Q: One residue stands out at this binding site: a lone arginine, set in a strand among leucines, glycines and tyrosines. The target is an amino acid-binding protein from Blautia, perhaps one domain of it, and the binder is a 63-residue miniprotein. Here are the two starting sequences.

Target sequence: MFIEQLSIFLENRPGKLKGIADALKENQINIISLGLSDTTDYGIARMIVSDSARAKQVLLEKGYTAVLTPVLVVELQQEVGALSRIMDTLSAKGLNLEYMYALVTGKEGGAMVVKTSDQARTYQTLKDAGMKMFSEEELNDLKK
Starting binder sequence: SLWMELKPGKSIDEDLAEVRRRKAIAERRYRRAEREGDEDRMFYYEMALKNLRFWERFLESQQ

Folding the sequences together gives this model.
């Protein structure tokens, strides 16, 4: 189903990312994946964490601006054409990709965090195409 | 504007070249941060490089 992605605004300063990561670690919240949206020292840090609601609360208390966004986490097969198959599947249904980034896991293979303009239709489209999407529980288990 | 965003419609070769370009930039910025003792920027570019190296390996497997 959908995963709650944490998005944090860095206020033109990449240096705040370490402070954010330290705050989460102090509260026993793991960063499963991190996507960065920046061409300079400004941007949005997008991350998948072990406890997104608590992470948002921790960061709010420390004065950060953070939001939760539902995203899909789609398994990437290592076979040739796996990425093109996902992209072609979305394009065939007219789904506009807003962004995607890699979820680097502890096991061989990987996953892709996907956000489109129509997440419910994206979910159904990828499911009908036989693609595996991770639950929050499955993502937390990957770190074992 | 995105470190790890892939754009729909690009060929694998074009995507791989872009990832390598961004990786080279991030590596240089990491080394500068290291020389300057800027641990915050070191952390930022270390995370960017982790994702760019994954994309590089993955895209190479797609050729």
């Amino acid at each position: 189903m959908f995963i709650e992605q944490l998005s944090i605004f860095l206020e033109n300063r990449p240096g705040k990312l370490k402070g954010i990561a330290d705050a989460l670690k102090e509260n026993q919240i793991n960063i499963i994946s991190l996507g960065l949206s920046d061409t300079t020292d400004y941007g949005i840090a997008r991350m998948i964490v072990s406890d997104s609601a608590r992470a948002k609360q921790v960061l709010l208390e420390k004065g950060y601006t953070a939001v939760l966004t539902p995203v899909l986490v789609v398994e990437l097969q290592q076979e040739v054409g796996a990425l093109s198959r996902i992209m072609d599947t979305l394009s065939a249904k007219g789904l506009n990709l807003e962004y995607m980034y890699a979820l680097v896991t502890g096991k061989e293979g990987g996953a892709m965090v996907v956000k489109t303009s129509d997440q419910a239709r994206t979910y159904q489209t990828l499911k009908d195409a036989g693609m595996k999407m991770f639950s929050e529980e499955e993502l937390n288990d990957l770190k074992k | 504007s995105l470190w790890m965003e892939l754009k729909p419609g690009k060929s694998i070769d074009e995507d791989l070249a872009e990832v390598r370009r961004r990786k080279a930039i991030a590596e240089r910025r990491y080394r500068r941060a290291e020389r300057e003792g800027d641990e915050d920027r070191m952390f930022y570019y270390e995370m960017a490089l982790k994702n760019l190296r994954f994309w590089e390996r993955f895209l190479e497997s797609q050729q």

What does the binder face, and how are the edits judged?

A: The arginine is the target's Arg46. Around it lie greasy strand residues such as Leu34, Leu36, Met100 and Ala102, with helix residues Leu17, Lys18 and Leu83 nearby. The binder meets them with its first loop and its second helix. Nothing here is measured in a lab: the structures are computed, and each effect is called from a structure prediction model's score for the interface. Whether any design really binds is unknown.

Q: Tell me whether the first design gains or loses affinity for the target. Its edits are serine 1 to aspartate and leucine 2 to phenylalanine in the loop, plus arginine 41 to glutamine and phenylalanine 43 to valine in the second helix.

A: It loses predicted affinity. In the starting binder, Ser1 and Leu2 only brush the target's Ser37, Asp38 and Thr39, while Arg41 lies against Pro14 and Phe43 covers Leu17, Lys18 and Ala21. The model cannot place the variant with confidence, so its new contacts are unreadable. Valine's smaller greasy surface at 43 may contribute, but four edits arrive together and none can be singled out. The starting binder remains the parent sequence.

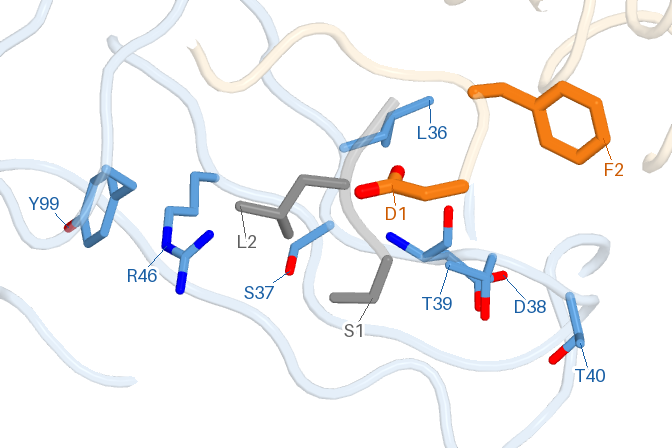
Close-up of binder edits serine 1 to aspartate and leucine 2 to phenylalanine near the target's Leu36, Ser37 and Asp38, with old side chains gray, new ones orange and target residues blue, the variant laid onto the earlier pose. These views use one predicted model apiece and draw its polar contacts as dashes; the text counts only contacts that most of the models share.

Q: Kindly let me know what you would expect leucine 6 to phenylalanine, asparagine 51 to glutamine and phenylalanine 54 to tyrosine to do to the strength of binding, if anything. The first is in the loop, the others in the second helix.

A: Probably strengthen it, on the model's evidence. Leu6 packs against the target's Leu83 and Met100; Phe6 instead shows a backbone-to-backbone hydrogen bond with Met100. The side chain of Asn51 hydrogen-bonds to the backbone of Leu34, and that of Gln51 does so to Leu34 and Ala102, also resting on Tyr101. Position 54 narrows its contacts from Leu76, Ala102, Val104 and Gly110 to Ala102. Glutamine's longer amide side chain may help, though the edits are not separated. All three carry forward.

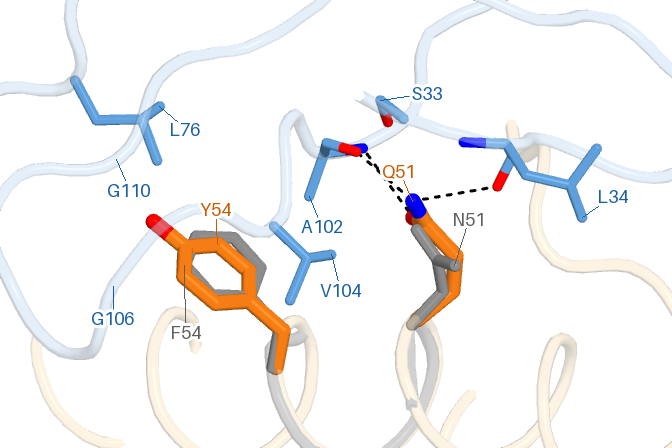
Close-up of binder edits phenylalanine 54 to tyrosine and asparagine 51 to glutamine beside the target's Leu34, Ala102, Val104 and Gly110.

Q: Say we engineer methionine 4 to glutamate into the binder's loop. Gain, loss, or no real change in binding?

A: A predicted gain. Met4 packs on the target's Leu36 and shares a backbone-to-backbone hydrogen bond with it. Glu4 gives up both and turns to Ser37, with a hydrogen bond and packing there. Elsewhere, the binder's Met47 picks up Leu17. Perhaps the polar acid is well matched to the serine's hydroxyl. Glu4 joins the parent sequence.

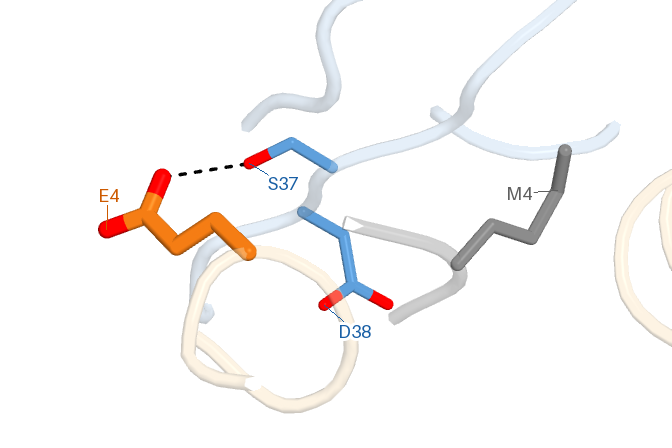
Close-up of binder edit methionine 4 to glutamate near the target's Ser37 and Asp38, with the old binder laid onto the new pose.

Q: Evaluate tryptophan 3 to phenylalanine and glutamate 4 to tyrosine in the loop, with aspartate 40 to glutamate and arginine 41 to glutamate in the second helix: better binder, worse binder, or equivalent?

A: Better binder, as predicted. Trp3 only grazes the target's Leu36, Ser37 and Asp38, whereas Phe3 settles on Gly35 and Leu36. Tyr4 trades the Ser37 contacts for a light touch on Met100 and Tyr101. Position 40 moves from Gly15 to Lys18, and position 41 gives up Pro14 without a consistent replacement. The side chain of Ser1 now hydrogen-bonds to the backbone of Ser37, and Phe6 gains Leu83, while Pro8 loses Leu83, Met87 and Met100. The contacts do not show which edit deserves credit. All four carry forward.

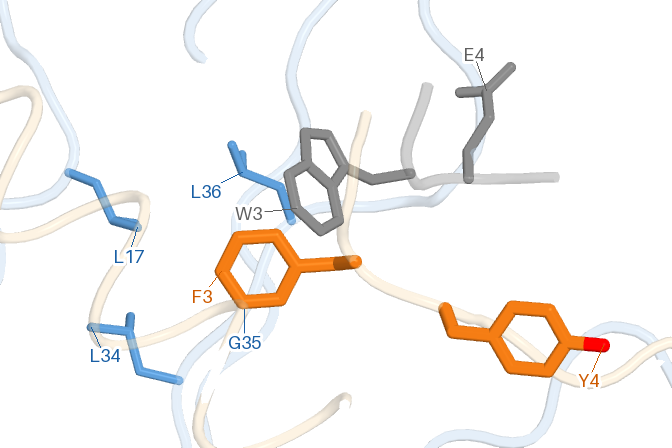
Close-up of binder edits tryptophan 3 to phenylalanine and glutamate 4 to tyrosine near the target's Leu17, Leu34, Gly35 and Leu36, with the old binder laid onto the new pose.

Q: Does binding survive methionine 47 to alanine, in the second helix, intact?

A: Yes, and it improves in the prediction. Met47 packs on the target's Leu34; Ala47 hardly reaches it. In return, the binder's Lys50 gains Val104, and Ser61 forms a backbone-to-backbone hydrogen bond with Val80. A smaller side chain may relieve crowding here, letting neighbors settle. Ala47 is kept in the parent sequence.

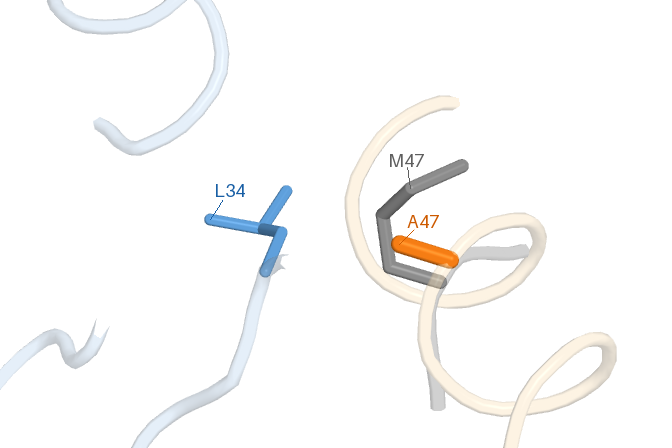
Close-up of binder edit methionine 47 to alanine beside the target's Leu34.

Q: Verdict on phenylalanine 3 to tryptophan, back in the loop?

A: Detrimental, by prediction. Phe3 rests on the target's Gly35 and Leu36. Trp3 covers those plus Leu17 and Leu34, and Gln51 gains side-chain hydrogen bonds to the backbones of Leu34 and Ala102. Yet Phe43 loses Leu34, Tyr44 loses Leu36 and Lys50 loses Val104. The larger ring system may displace these helix contacts. Phe3 stays in the parent sequence.

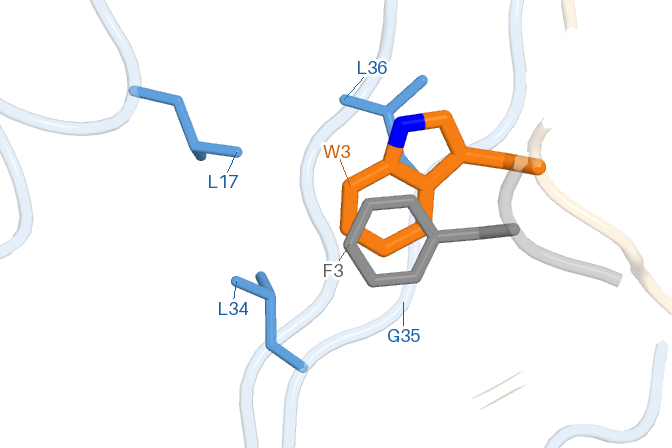
Close-up of binder edit phenylalanine 3 to tryptophan near the target's Leu17, Leu34, Gly35 and Leu36.

Q: Tell me whether the tyrosine 54 to phenylalanine variant, changed in the second helix, gains or loses affinity for the target.

A: It loses affinity in the model's view. Tyr54 lies against the target's Ala102, Val104, Gly109 and Gly110. Phe54 keeps most of that, swapping Gly109 for Met112, but Gln51 loses Ala102 and Ser61 loses its backbone bond with Val80. The edit removes only a hydroxyl, so that polar group may matter, although no hydrogen bond from it is seen. The parent sequence is unchanged.

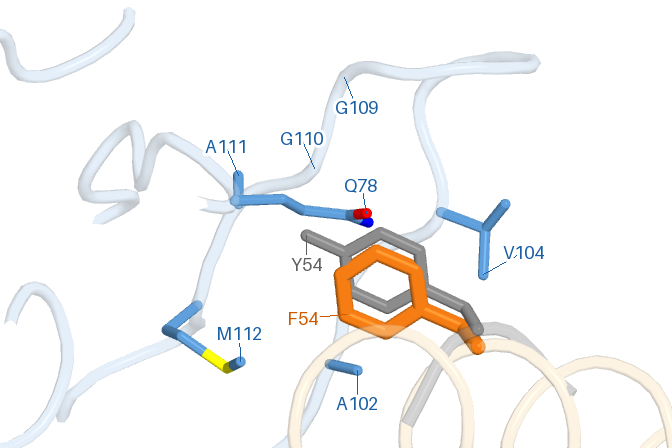
Close-up of binder edit tyrosine 54 to phenylalanine near the target's Ala102, Val104, Gly109, Gly110 and Met112.

Q: Kindly let me know what you would expect phenylalanine 3 to arginine, glutamate 5 to aspartate, phenylalanine 43 to asparagine and glutamine 51 to isoleucine to do to the strength of binding, if anything. Two are in the loop and two in the second helix.

A: Probably weaken it, and by a large predicted margin. In the parent sequence, Phe3 covers the target's Gly35 and Leu36, Glu5 packs on Ser37 and forms a salt bridge with Arg46, Phe43 covers Leu17, Lys18, Ala21 and Leu34, and Gln51 rests on Ala102. The variant has no reliable placement, so none of these can be traced. Replacing two greasy rings with polar side chains is a plausible cause, but the edits are not separated. None is kept.

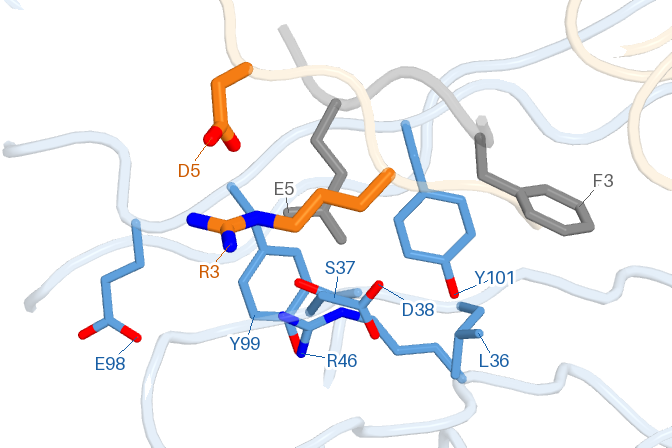
Close-up of binder edits phenylalanine 3 to arginine and glutamate 5 to aspartate near the target's Leu36, Ser37, Arg46 and Tyr99, with the variant laid onto the earlier pose.

Q: Say we engineer serine 1 to glutamine at the start of the loop. Gain, loss, or no real change in binding?

A: Loss, and a large one in the prediction. The side chain of Ser1 hydrogen-bonds to the backbone of the target's Leu36. Gln1 packs on Thr39 instead. Phe3 then loses Gly35 and Leu36, and Phe6 loses Met87, while Pro8 gains Met87 and Met100. The longer side chain may not fit where the small serine does. Ser1 stays.

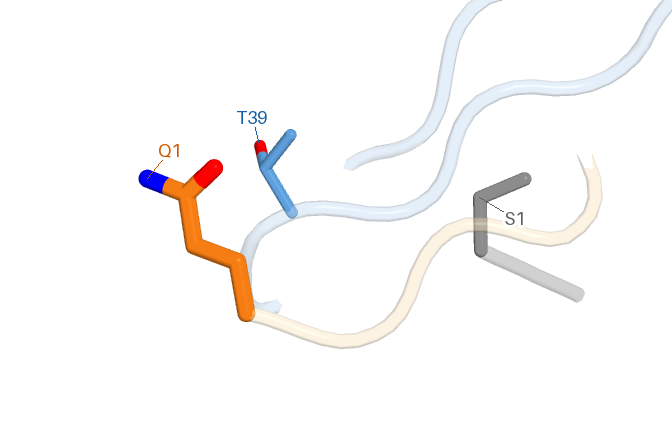
Close-up of binder edit serine 1 to glutamine near the target's Thr39, with the old binder laid onto the new pose.

Q: Evaluate tyrosine 54 to threonine in the second helix: better binder, worse binder, or equivalent?

A: Worse binder, the model predicts. Of Tyr54's contacts with the target, Thr54 keeps only Ala102, losing Val104, Gly109 and Gly110. Gln51 shifts from Ala102 to Val104, and the side chain of Gln62 gains a hydrogen bond to the backbone of Gln77. Threonine has a hydroxyl but no ring, so lost surface is a likely reason. Tyr54 remains.

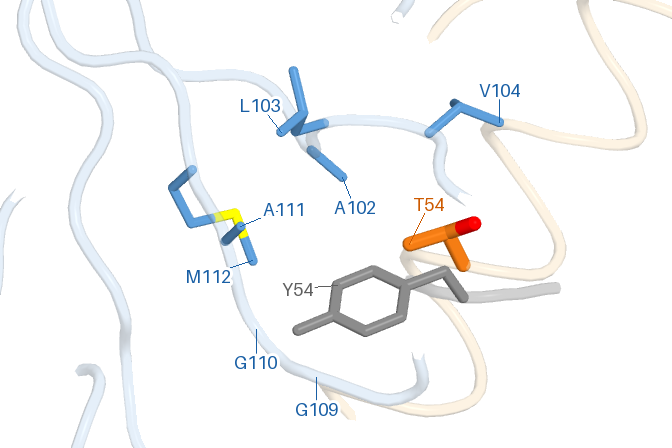
Close-up of binder edit tyrosine 54 to threonine near the target's Ala102, Val104, Gly109 and Gly110.

Q: Does binding survive glutamate 5 to methionine in the loop, with glutamate 39 to aspartate and arginine 57 to lysine in the second helix, intact?

A: No, it weakens greatly in the prediction. Glu5 packs on the target's Ser37 and has its salt bridge with Arg46; Met5 only skims Met100. Asp39 still packs on Lys18, as Glu39 does. The side chain of Arg57 hydrogen-bonds to the backbone of Lys107, but Lys57 finds no lasting contact. Phe6 also loses Met87 and Leu97. Uncharged methionine cannot pair with Arg46, which may hurt, though the share of each edit is unknown. The parent sequence stands.

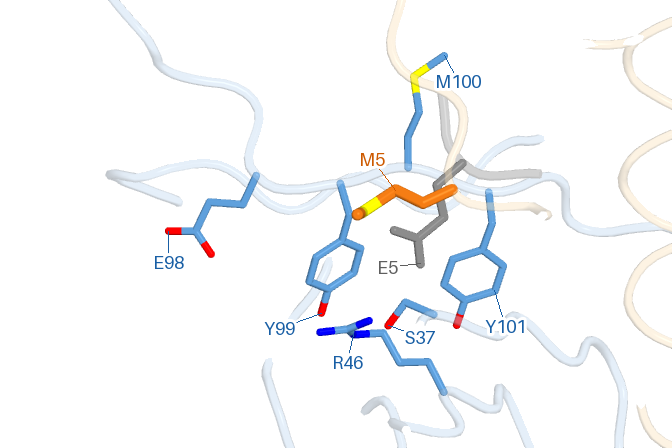
Close-up of binder edit glutamate 5 to methionine near the target's Ser37, Arg46, Met100 and Tyr101.

Q: Verdict on glutamate 5 to tyrosine in the loop, isoleucine 12 to leucine in the first helix and alanine 47 to proline in the second?

A: Detrimental, in the model's estimate. Tyr5 replaces the Ser37 packing and Arg46 salt bridge with a side-chain hydrogen bond to the backbone of the target's Leu36 and packing on Tyr101. Ile12's faint touch on Leu83 disappears, while Pro47 packs on Leu34 and Leu36. The whole binder shifts, and Phe3 loses Gly35 and Leu36. Losing the charge pair may contribute, but the three edits cannot be told apart. None carries forward.

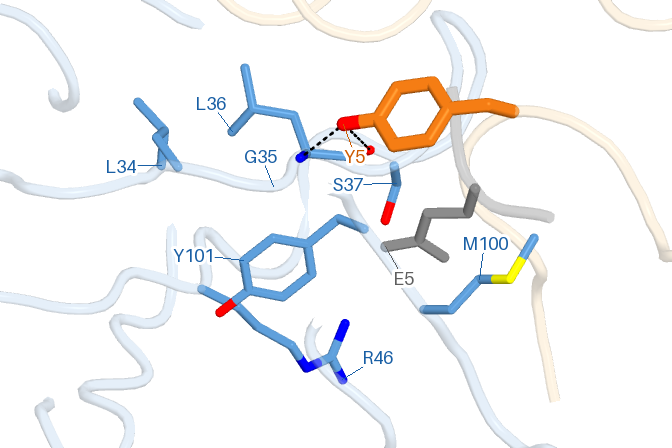
Close-up of binder edit glutamate 5 to tyrosine near the target's Leu36, Ser37, Arg46 and Tyr101.

Q: Tell me whether the glutamine 51 to leucine variant, in the second helix, gains or loses affinity for the target.

A: It loses a great deal of predicted affinity. Gln51 packs on the target's Ala102. With Leu51 the model finds no trustworthy placement, so there are no new contacts to compare. Leucine is of similar size but lacks the polar amide, which may be what this spot needs. Gln51 stays in the parent sequence.

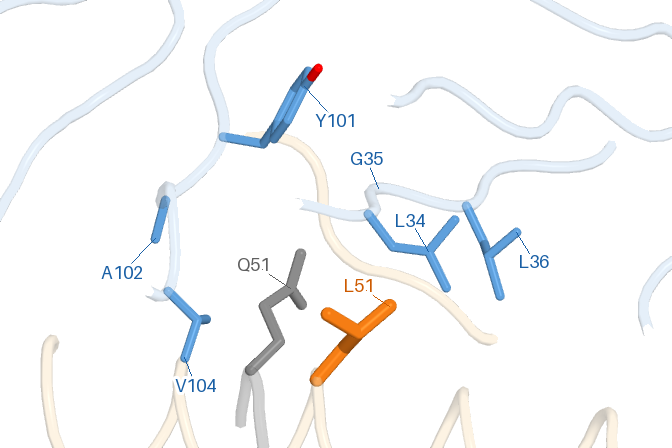
Close-up of binder edit glutamine 51 to leucine near the target's Leu34, Tyr101, Ala102 and Val104.

Q: Kindly let me know what you would expect glutamate 40 to lysine, in the second helix, to do to the strength of binding, if anything.

A: Probably nothing, as far as the model can tell. Glu40 packs on the target's Lys18; Lys40 does too, and adds Gly15. Reversing the charge makes little predicted difference, so charge pairing with Lys18 seems unimportant here. The parent sequence keeps Glu40.

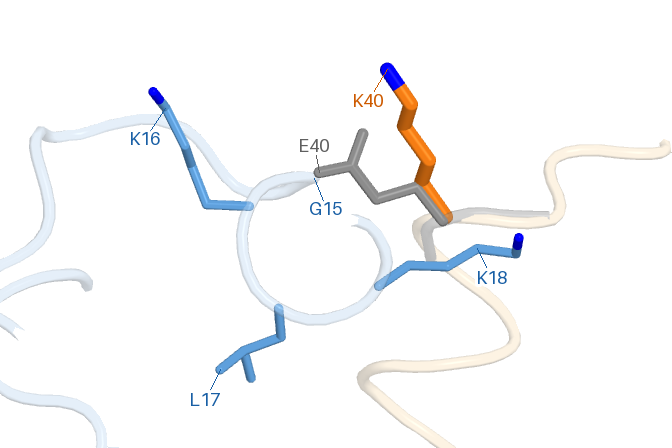
Close-up of binder edit glutamate 40 to lysine near the target's Gly15 and Lys18.

Q: Say we engineer phenylalanine 6 to methionine into the loop. Gain, loss, or no real change in binding?

A: A large predicted loss. Met6 keeps the backbone-to-backbone hydrogen bond with the target's Met100 and still packs on Leu83, Met87 and Met100, but misses Leu97. Farther off, Gln51 loses Ala102, Tyr54 loses Gly109 and Ser61 loses its backbone bond with Val80. Methionine is greasy but not aromatic, so the ring itself may matter. Phe6 is retained.

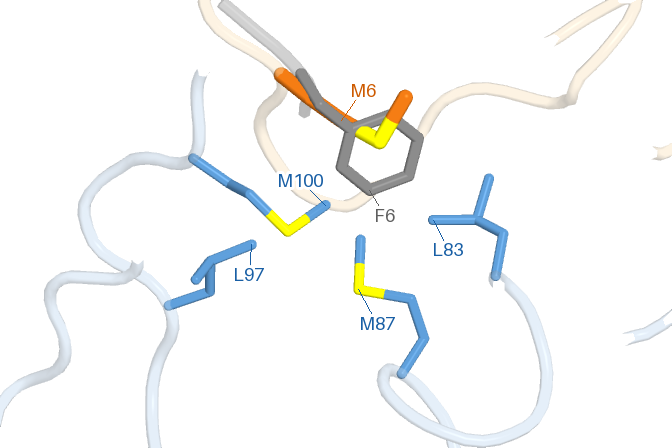
Close-up of binder edit phenylalanine 6 to methionine near the target's Leu83, Met87, Leu97 and Met100.

Q: Evaluate glutamine 51 to tyrosine in the second helix: better binder, worse binder, or equivalent?

A: Worse binder, by a wide predicted margin. Tyr51 still packs on the target's Ala102, so the local contact does not explain the drop. Around it, Phe43 loses Leu34, Glu39 loses Lys18 and Tyr54 exchanges Gly110 for Met112. Tyrosine also lacks the amide, and its bulk may disturb these neighbors. The parent sequence does not change.

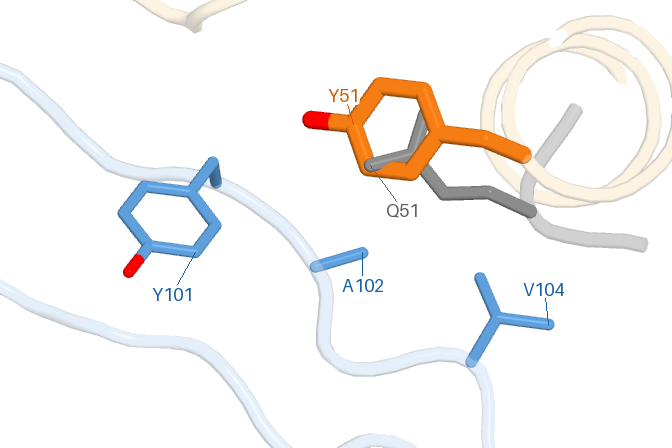
Close-up of binder edit glutamine 51 to tyrosine near the target's Tyr101, Ala102 and Val104.

Q: Does binding survive phenylalanine 43 to asparagine, also in the second helix, intact?

A: No, it weakens severely in the prediction. Phe43 covers the target's Leu17, Lys18, Ala21 and Leu34, and Asn43 holds none of them consistently. Glu39 also loses Lys18, Lys50 loses Val104, and Ser61 loses its backbone bond with Val80. A small polar side chain is likely a poor substitute for a greasy ring here. Phe43 stays.

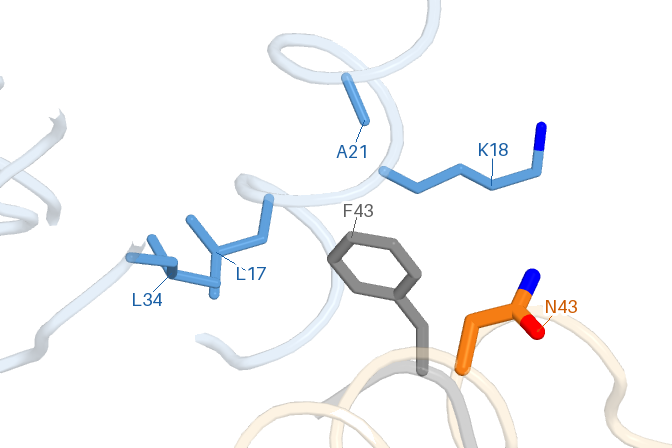
Close-up of binder edit phenylalanine 43 to asparagine near the target's Leu17, Lys18, Ala21 and Leu34.

Q: Which design ends up best?

A: The parent sequence set by methionine 47 to alanine, with the edits kept before it. It is predicted to be far better than the starting binder.

Final binder sequence: SLFYEFKPGKSIDEDLAEVRRRKAIAERRYRRAEREGDEEEMFYYEAALKQLRYWERFLESQQ

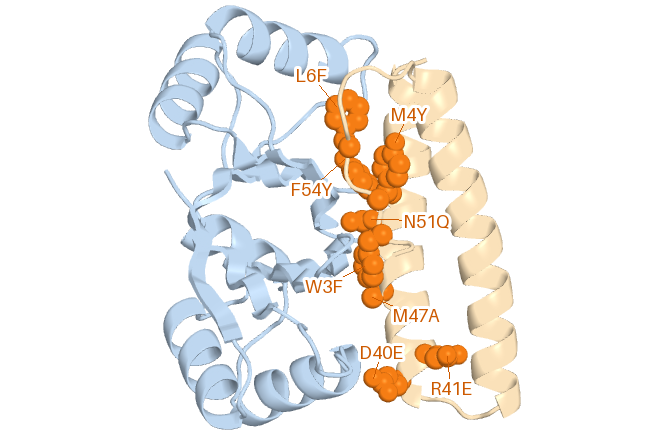
The whole final complex, with the target pale blue, the binder pale orange, and side chains that differ from the start shown as orange spheres.

Q: What does this target want from a binder?

A: The predictions favor aromatic rings over its greasy patches. Phe43 suits Leu17, Ala21 and Leu34, and Phe6 suits the pocket of Leu83, Met87, Leu97 and Met100; methionine falls well short there. At position 3, phenylalanine on Gly35 and Leu36 is favored over the larger tryptophan. Tyrosine is favored at 54, where both phenylalanine and threonine do worse.

Polar needs are specific. Keep a small serine at position 1 and glutamine at 51, beside Ala102: leucine and tyrosine each fail there alone, and isoleucine appears in a failed combination. An acid at position 5 is a sensible partner for Arg46, and arginine at 57 for the backbone of Lys107, but both lessons are tentative because those replacements were always tested with other edits.

Alanine at 47 is favored over methionine, even with less contact of its own. Position 40 accepts either charge. Avoid polar replacements for Phe43, extra bulk at positions 1 and 3, and judging an edit by its new contacts alone: Trp3 gains several and is still predicted to be worse.